# Fitting a nanobody to a DUF1858 protein

How does a binder cover greasy side chains while satisfying the charged and polar groups next to them? That is the problem at this largely helical site on a DUF1858 domain-containing protein from Schleiferilactobacillus, where valine, leucine, methionine and phenylalanine share the surface with arginine and aspartate.

The target sequence: MIQIKATTPVYDLVHAHPDIVGIMVDIGFTRIADPAVLNTVGHFVDLRKGARLMQISLAKVKQDFAKAGYEVVDNDQ

The starting nanobody: QLQLVESGGGLVQAGGSMRLSCAASRNSGIYEIGWHRQAPGKQRELVAKILIGTITYADSVKGRFTISRDNTKNTVYLQMNSLKVEDTAVYYCAALTLSSPQDYWGQGTQVTVSS

Structure prediction before any mutation:
């Protein structure tokens, strides 16, 4: 599995792994597919902040990413 | 969906103060929320916004207006001090969410500053 940090800006995640856009849209982050939003908001939002803003469990986000072959590492270690 | 309702507008004398409120029906997914205004015959312009905790003001209102947010009440405030006749406009609350491509707008509240 590929490791990604929960605190890496979404902009950086998508540029390293473009398939992450589709994973995020399937979770419910539909606006991140808009390049204007990705190029602005994507610098300020990471998976932890995104889950908090959407009021969804980060554990659920981690599960969905694991199904796509990504291990989400939370920086509290 | 998300509904935004402005309140607090009215008539005020130049040099006076006024506080606008914007109540949001929910807070989930909102990454940007703030105030725009439109004076008669002019284009709508940004006044102040909160983008994920970063506050931006239009140059014309810096030092006079303060935007703040109370997440426990799903409400955004605009404190307007040292009001000028040029601040006369309809003030709109606007929000952007991560879960929808739609921009959300309130119906607006009139602010009239008399000399």
């Amino acid at each position: 599995m590929i490791q990604i940090k929960a605190t890496t800006p979404v902009y950086d995640l998508v540029h390293a792994h473009p398939d992450i856009v589709g994973i995020m849209v399937d979770i419910g982050f539909t606006r991140i597919a808009d390049p204007a939003v990705l190029n602005t908001v994507g610098h300020f939002v990471d998976l932890r902040k995104g889950a908090r803003l959407m009021q969804i469990s980060l554990a659920k986000v981690k599960q969905d990413f694991a199904k796509a072959g990504y291990e989400v590492v939370d920086n509290d270690q | 969906q998300l509904q935004l309702v402005e309140s607090g507008g009215g008539l005020v004398q130049a040099g006076g103060s006024m506080r606008l409120s914007c109540a949001a029906s929910r807070n989930s997914g909102i990454y940007e929320i703030g105030w725009h205004r439109q004076a008669p015959g002019k284009q709508r312009e940004l006044v102040a916004k909160i983008l994920i905790g970063t506050i931006t003001y239009a140059d014309s209102v810096k030092g006079r207006f303060t935007i703040s947010r109370d997440n426990t009440k799903n409400t955004v405030y605009l404190q307007m001090n040292s009001l000028k006749v040029e601040d006369t406009a309809v003030y709109y609350c606007a929000a952007l969410t991560l879960s929808s491509p739609q921009d959300y707008w309130g119906q607006g509240t009139q602010v009239t500053v008399s000399s």

Residues are numbered sequentially along each chain, not by an antibody scheme. All structures and binding changes here are computed, with nothing measured in the lab. Each design makes one replacement in the parent sequence, the best-ranked nanobody so far.

## L98W

Q: Binder Leu98, in the CDR3 loop, rests against target Phe29, Leu53 and Met54, and its backbone hydrogen-bonds to that of target Thr30 and Arg31. Is L98W expected to increase affinity?

A: No, a large decrease is expected. The variant has no reliable binding pose, perhaps because tryptophan is too bulky for leucine's space.

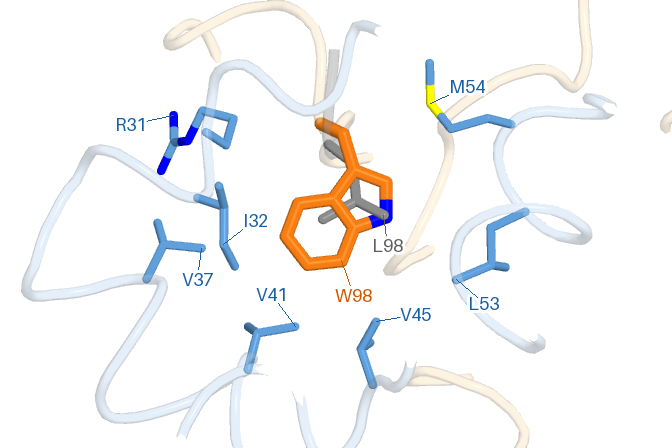
L98W, with the old side chain in gray, the new one in orange, and target residues including Arg31, Leu53 and Met54 in blue. Throughout, dashed lines are the polar contacts of just the one model drawn; some don't hold up in repeat predictions, and the text doesn't count them.

## D103L

Q: Binder Asp103, in CDR3, forms a salt bridge with target Arg31. How does D103L affect the favourability of binding?

A: It is predicted to drop sharply, and the modelled complex becomes uncertain. Leucine cannot pair with arginine's positive charge, which likely explains the loss.

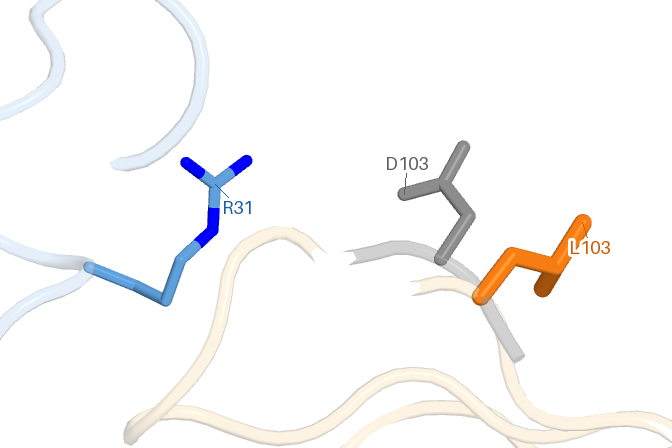
D103L with target Arg31.

## L98H

Q: Binder Leu98 lies among target Phe29, Leu53 and Met54. Is L98H good or bad for binding?

A: Very bad, by prediction. No convincing arrangement emerges, and a polar ring is probably a poor match for these nonpolar neighbours.

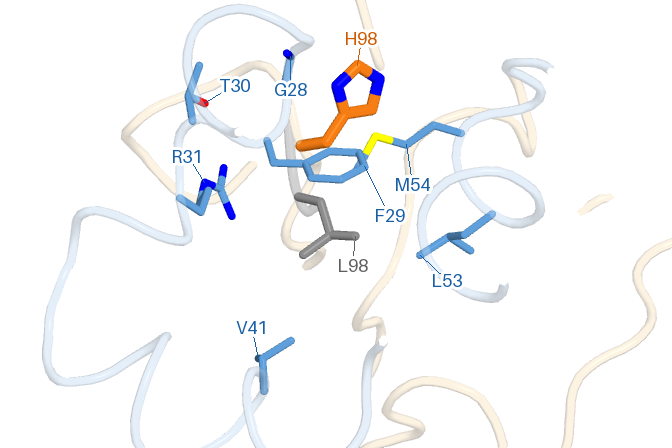
L98H with target residues including Phe29, Leu53 and Met54.

## Y31F

Q: Binder Tyr31, in CDR1, leans on target Arg31 and Val41. Does Y31F, which removes its hydroxyl, strengthen binding?

A: No, predicted binding gets weaker. The new contacts are uncertain, but the loss suggests that the hydroxyl has a polar role.

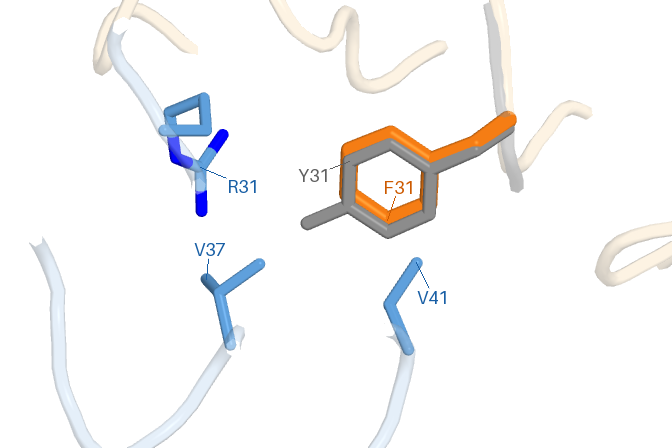
Y31F with target Arg31, Val37 and Val41.

## S28Y

Q: Binder Ser28, in CDR1, sits against target Gln55. Which way does affinity move with S28Y?

A: Downward, in the prediction, with no dependable pose. An aromatic ring may be too large here.

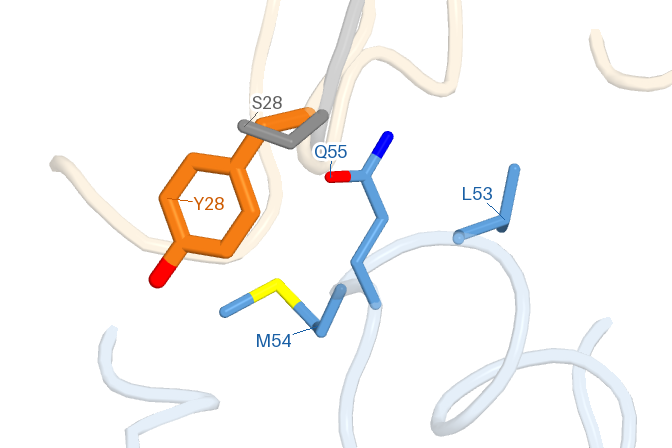
S28Y with target Leu53, Met54 and Gln55.

## S28I

Q: S28I gives the same serine, next to target Gln55, a branched, nonpolar replacement. Does this design retain, exceed or fall short of the parent sequence's binding?

A: It is predicted to fall far short, and its placement is unclear. With tyrosine also losing ground, the position seems to prefer something small and polar.

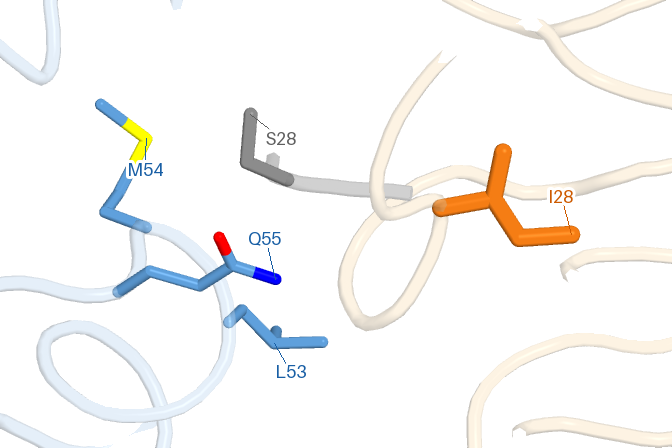
S28I laid onto the parent's pose, with target Leu53, Met54 and Gln55.

## I52L

Q: Binder Ile52, in CDR2, only grazes target Val41, Phe44 and Val45. Is I52L expected to raise affinity?

A: Yes, an increase is expected. Leu52 settles against target Val45, probably because branching farther from the backbone fits this hydrophobic patch better. I52L joins the parent sequence.

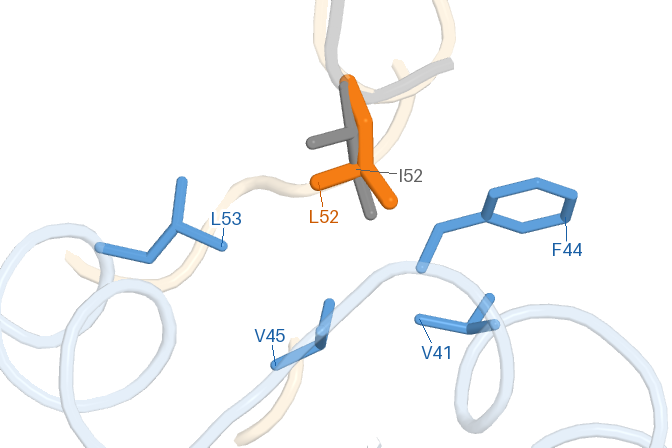
I52L with target Val41, Phe44, Val45 and Leu53.

## G29Y

Q: Binder Gly29, in CDR1, shares a backbone-to-backbone hydrogen bond with target Leu53. What does G29Y do to the favourability of binding?

A: Computed favourability falls steeply, leaving no trustworthy pose. Two backbones this close may leave no room for a ring.

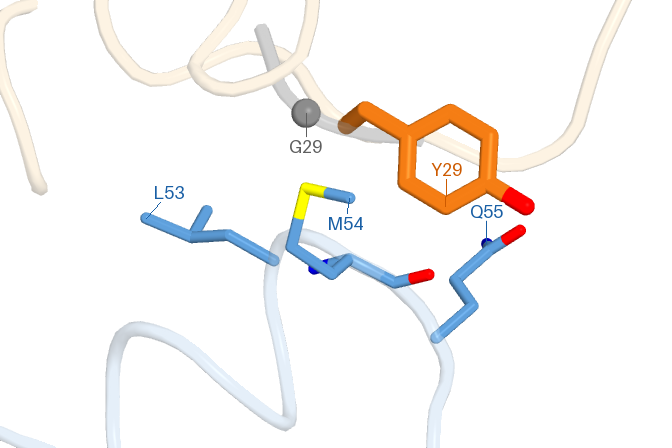
G29Y with target Leu53, Met54 and Gln55.

## L52D

Q: Binder Leu52 now contacts target Val45. Good or bad for binding: L52D?

A: Predicted to be very bad. The complex is poorly defined, but a likely cost is stripping water from a carboxylate against a nonpolar patch.

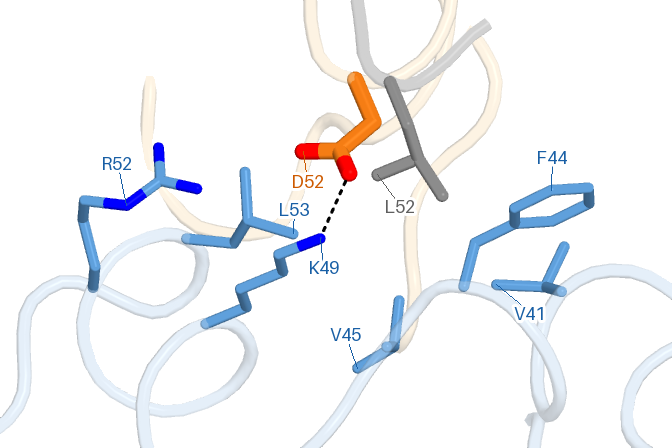
L52D with target residues including Val41, Phe44 and Val45.

## P101L

Q: Binder Pro101, in CDR3, lightly brushes target Thr30 and Arg31. Does P101L strengthen binding?

A: Yes, modelled binding is stronger. Leu101 packs against target Arg31, though the gain may come from freeing the backbone of proline's ring. P101L is carried forward alongside I52L.

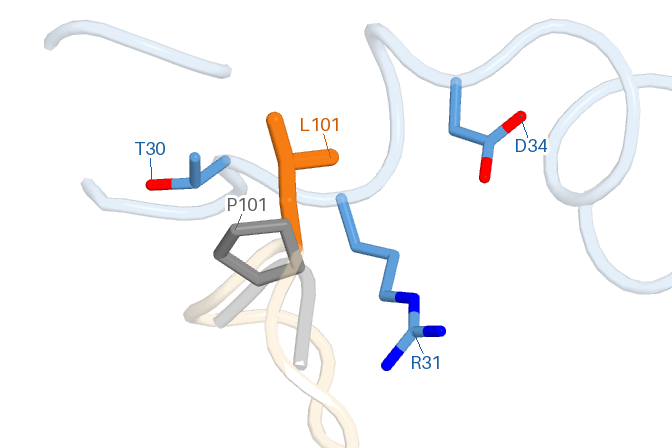
P101L with target Thr30, Arg31 and Asp34.

## L98K

Q: L98K puts a positive charge where the binder's leucine meets target Phe29, Leu53 and Met54. In which direction does affinity move?

A: Far downward, by prediction, with no settled pose. Lysine's charge is probably costly among hydrophobic residues and close to target Arg31.

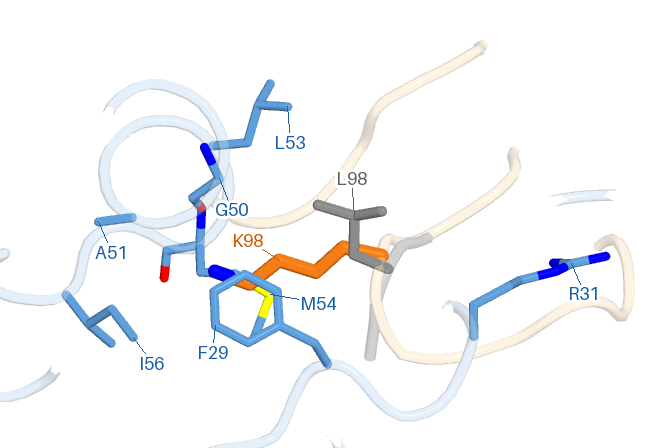
L98K laid onto the parent's pose, with target residues including Phe29, Arg31, Leu53 and Met54.

## L101T

Q: Binder Leu101 rests on target Arg31. Does L101T match, exceed or fall short of the parent sequence?

A: Predicted binding is about the same, and the parent keeps leucine. Thr101 hardly reaches target Thr30 and Arg31, and binder Leu98 loses its contact with target Met54. This suggests that removing proline matters more than leucine's packing at position 101.

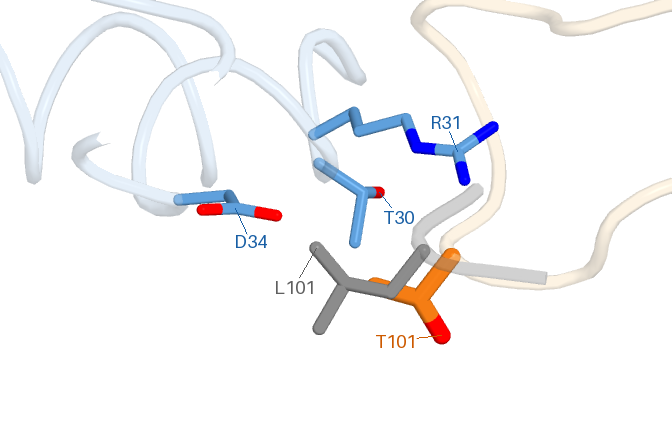
L101T with target Thr30, Arg31 and Asp34.

## S100L

Q: Binder Ser100, in CDR3, makes only glancing contact with target Thr30 and Arg31. Is S100L expected to increase affinity?

A: No, a large decrease is expected, and the binder cannot be placed reliably. Serine's sparse contacts do not explain this; it may support the loop's shape.

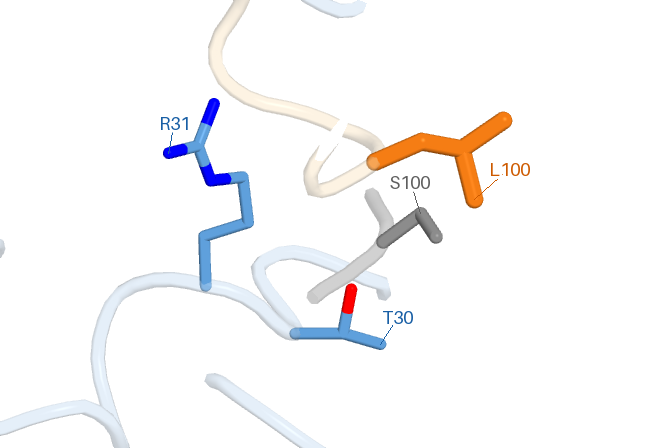
S100L with target Thr30 and Arg31.

## L96G

Q: Binder Leu96, in CDR3, lies against target Arg31. How does removing its side chain with L96G affect the favourability of binding?

A: It is predicted to go up. Gly96 scarcely meets target Arg31, but binder Tyr31 gains a contact with target Val37, and binder Leu101 gains one with target Asp34. Extra room or flexibility may let the loops seat better. L96G joins I52L/P101L in the parent sequence.

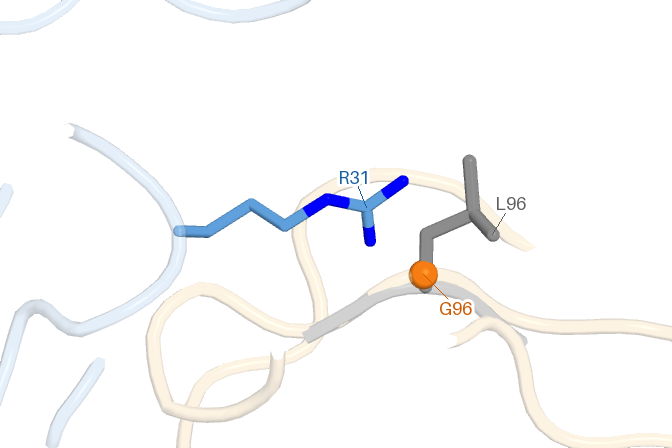
L96G with target Arg31.

## G29I

Q: Binder Gly29 hydrogen-bonds to the backbone of target Leu53. Is G29I good or bad for binding?

A: Very bad, in the prediction, with no clear pose. As with tyrosine, the side chain may block the close approach or disfavour a backbone shape that glycine allows.

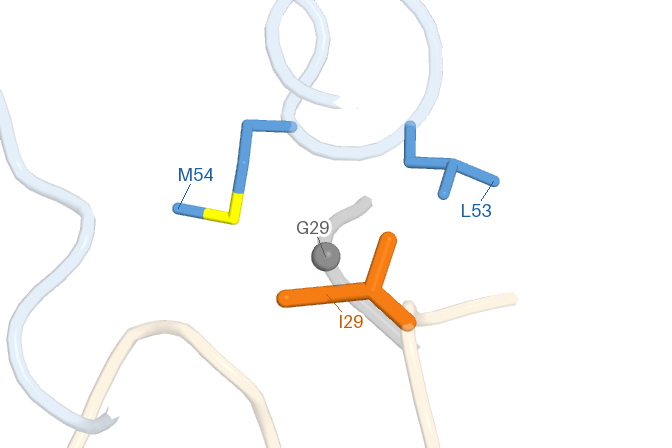
G29I with target Leu53 and Met54.

## L101E

Q: In the current parent sequence, Leu101 touches target Thr30 and Asp34. Does L101E strengthen binding?

A: No, binding is expected to weaken. Glu101 keeps only the Thr30 contact. Binder Tyr31 also stops packing against target Arg31, and binder Ser99 loses its backbone hydrogen bond to target Thr30. Repulsion from the target's Asp34 may shift the loop.

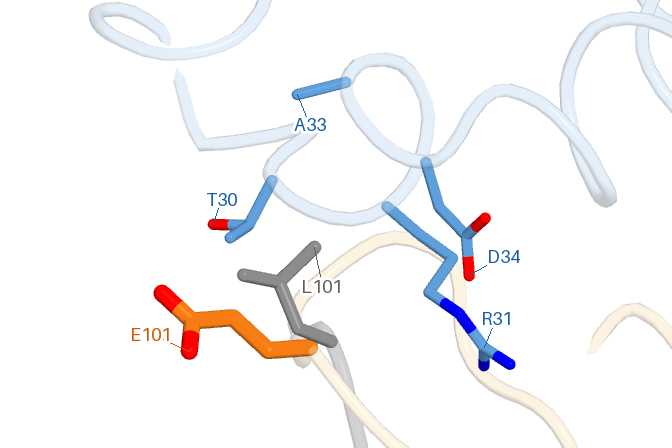
L101E with target Thr30, Arg31, Ala33 and Asp34.

## G96D

Q: Binder Gly96 has little contact with target Arg31. Which way does affinity move with G96D?

A: Predicted affinity moves sharply downward. Asp96 does form a salt bridge with target Arg31, and binder Ser100 and Leu101 gain backbone hydrogen bonds to target Thr30 and Arg31, respectively. However, binder Tyr31 loses a hydrogen bond to target Arg31 and its contact with target Val37, while binder Leu101 parts from target Asp34. The new bridge may come at the expense of a better arrangement around the arginine.

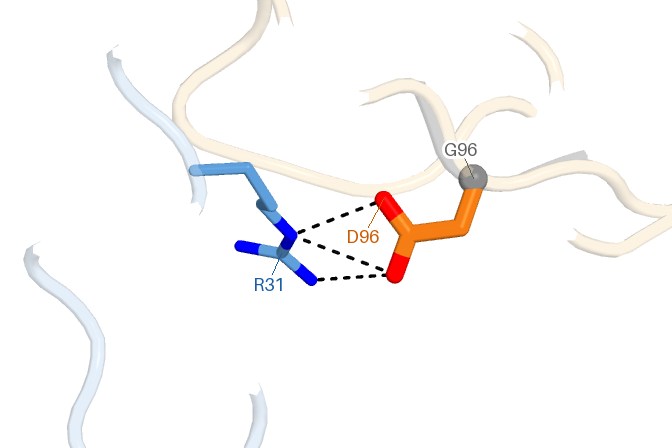
G96D with target Arg31.

## L98D

Q: L98D places a short, acidic side chain where the binder's leucine contacts target Phe29, Leu53 and Met54. Does it retain, exceed or fall short of the parent's binding?

A: It falls far short in the prediction, without a credible pose. Taken with tryptophan, histidine and lysine, this suggests that both leucine's size and its nonpolar character matter.

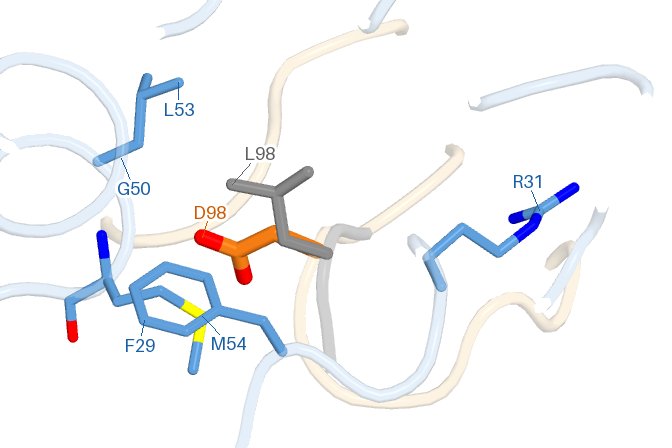
L98D laid onto the parent's pose, with target residues including Phe29, Leu53 and Met54.

## I52L/L96G/P101L

The best design in the series carries I52L/L96G/P101L. Its predicted binding is far better than the starting nanobody's, and its interface is modelled with confidence.

Its sequence: QLQLVESGGGLVQAGGSMRLSCAASRNSGIYEIGWHRQAPGKQRELVAKILLGTITYADSVKGRFTISRDNTKNTVYLQMNSLKVEDTAVYYCAAGTLSSLQDYWGQGTQVTVSS

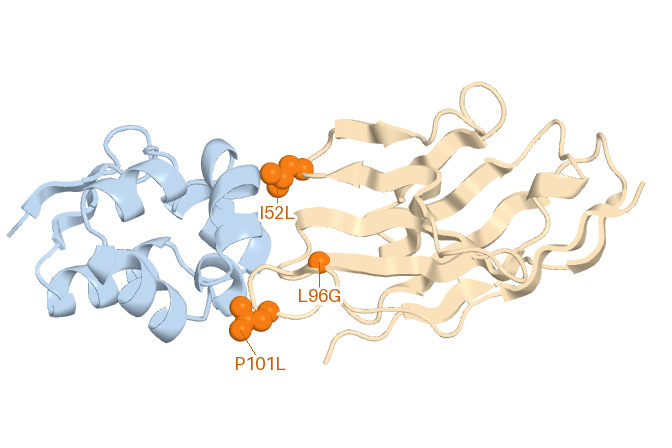
The whole complex, with the target in pale blue, the binder in pale orange and the I52L/L96G/P101L positions as orange spheres.

## What this target wants from a binder

The predictions favour leucine at binder position 98, packed against target Phe29, Leu53 and Met54, with its backbone bonded to target Thr30 and Arg31. Binder Ser99 adds a backbone hydrogen bond to that threonine, and a second leucine, at binder position 52, suits target Val45. Around target Arg31, the preferred binder residues are Asp103 for a salt bridge, Tyr31 for packing and a hydrogen bond, and Gly96, apparently for room.

Elsewhere on the binder, the predictions favour keeping Ser28, Gly29 and Ser100 small. At position 101, leucine and threonine do about equally well, while proline and glutamate rank below leucine.

The binder changes to avoid are charges or rings at 98, bulk at 28, 29 or 100, and loss of the Tyr31 hydroxyl or the Asp103 charge. Acidic residues at 52, 96 or 101 are also predicted to weaken binding, even where one makes a new salt bridge.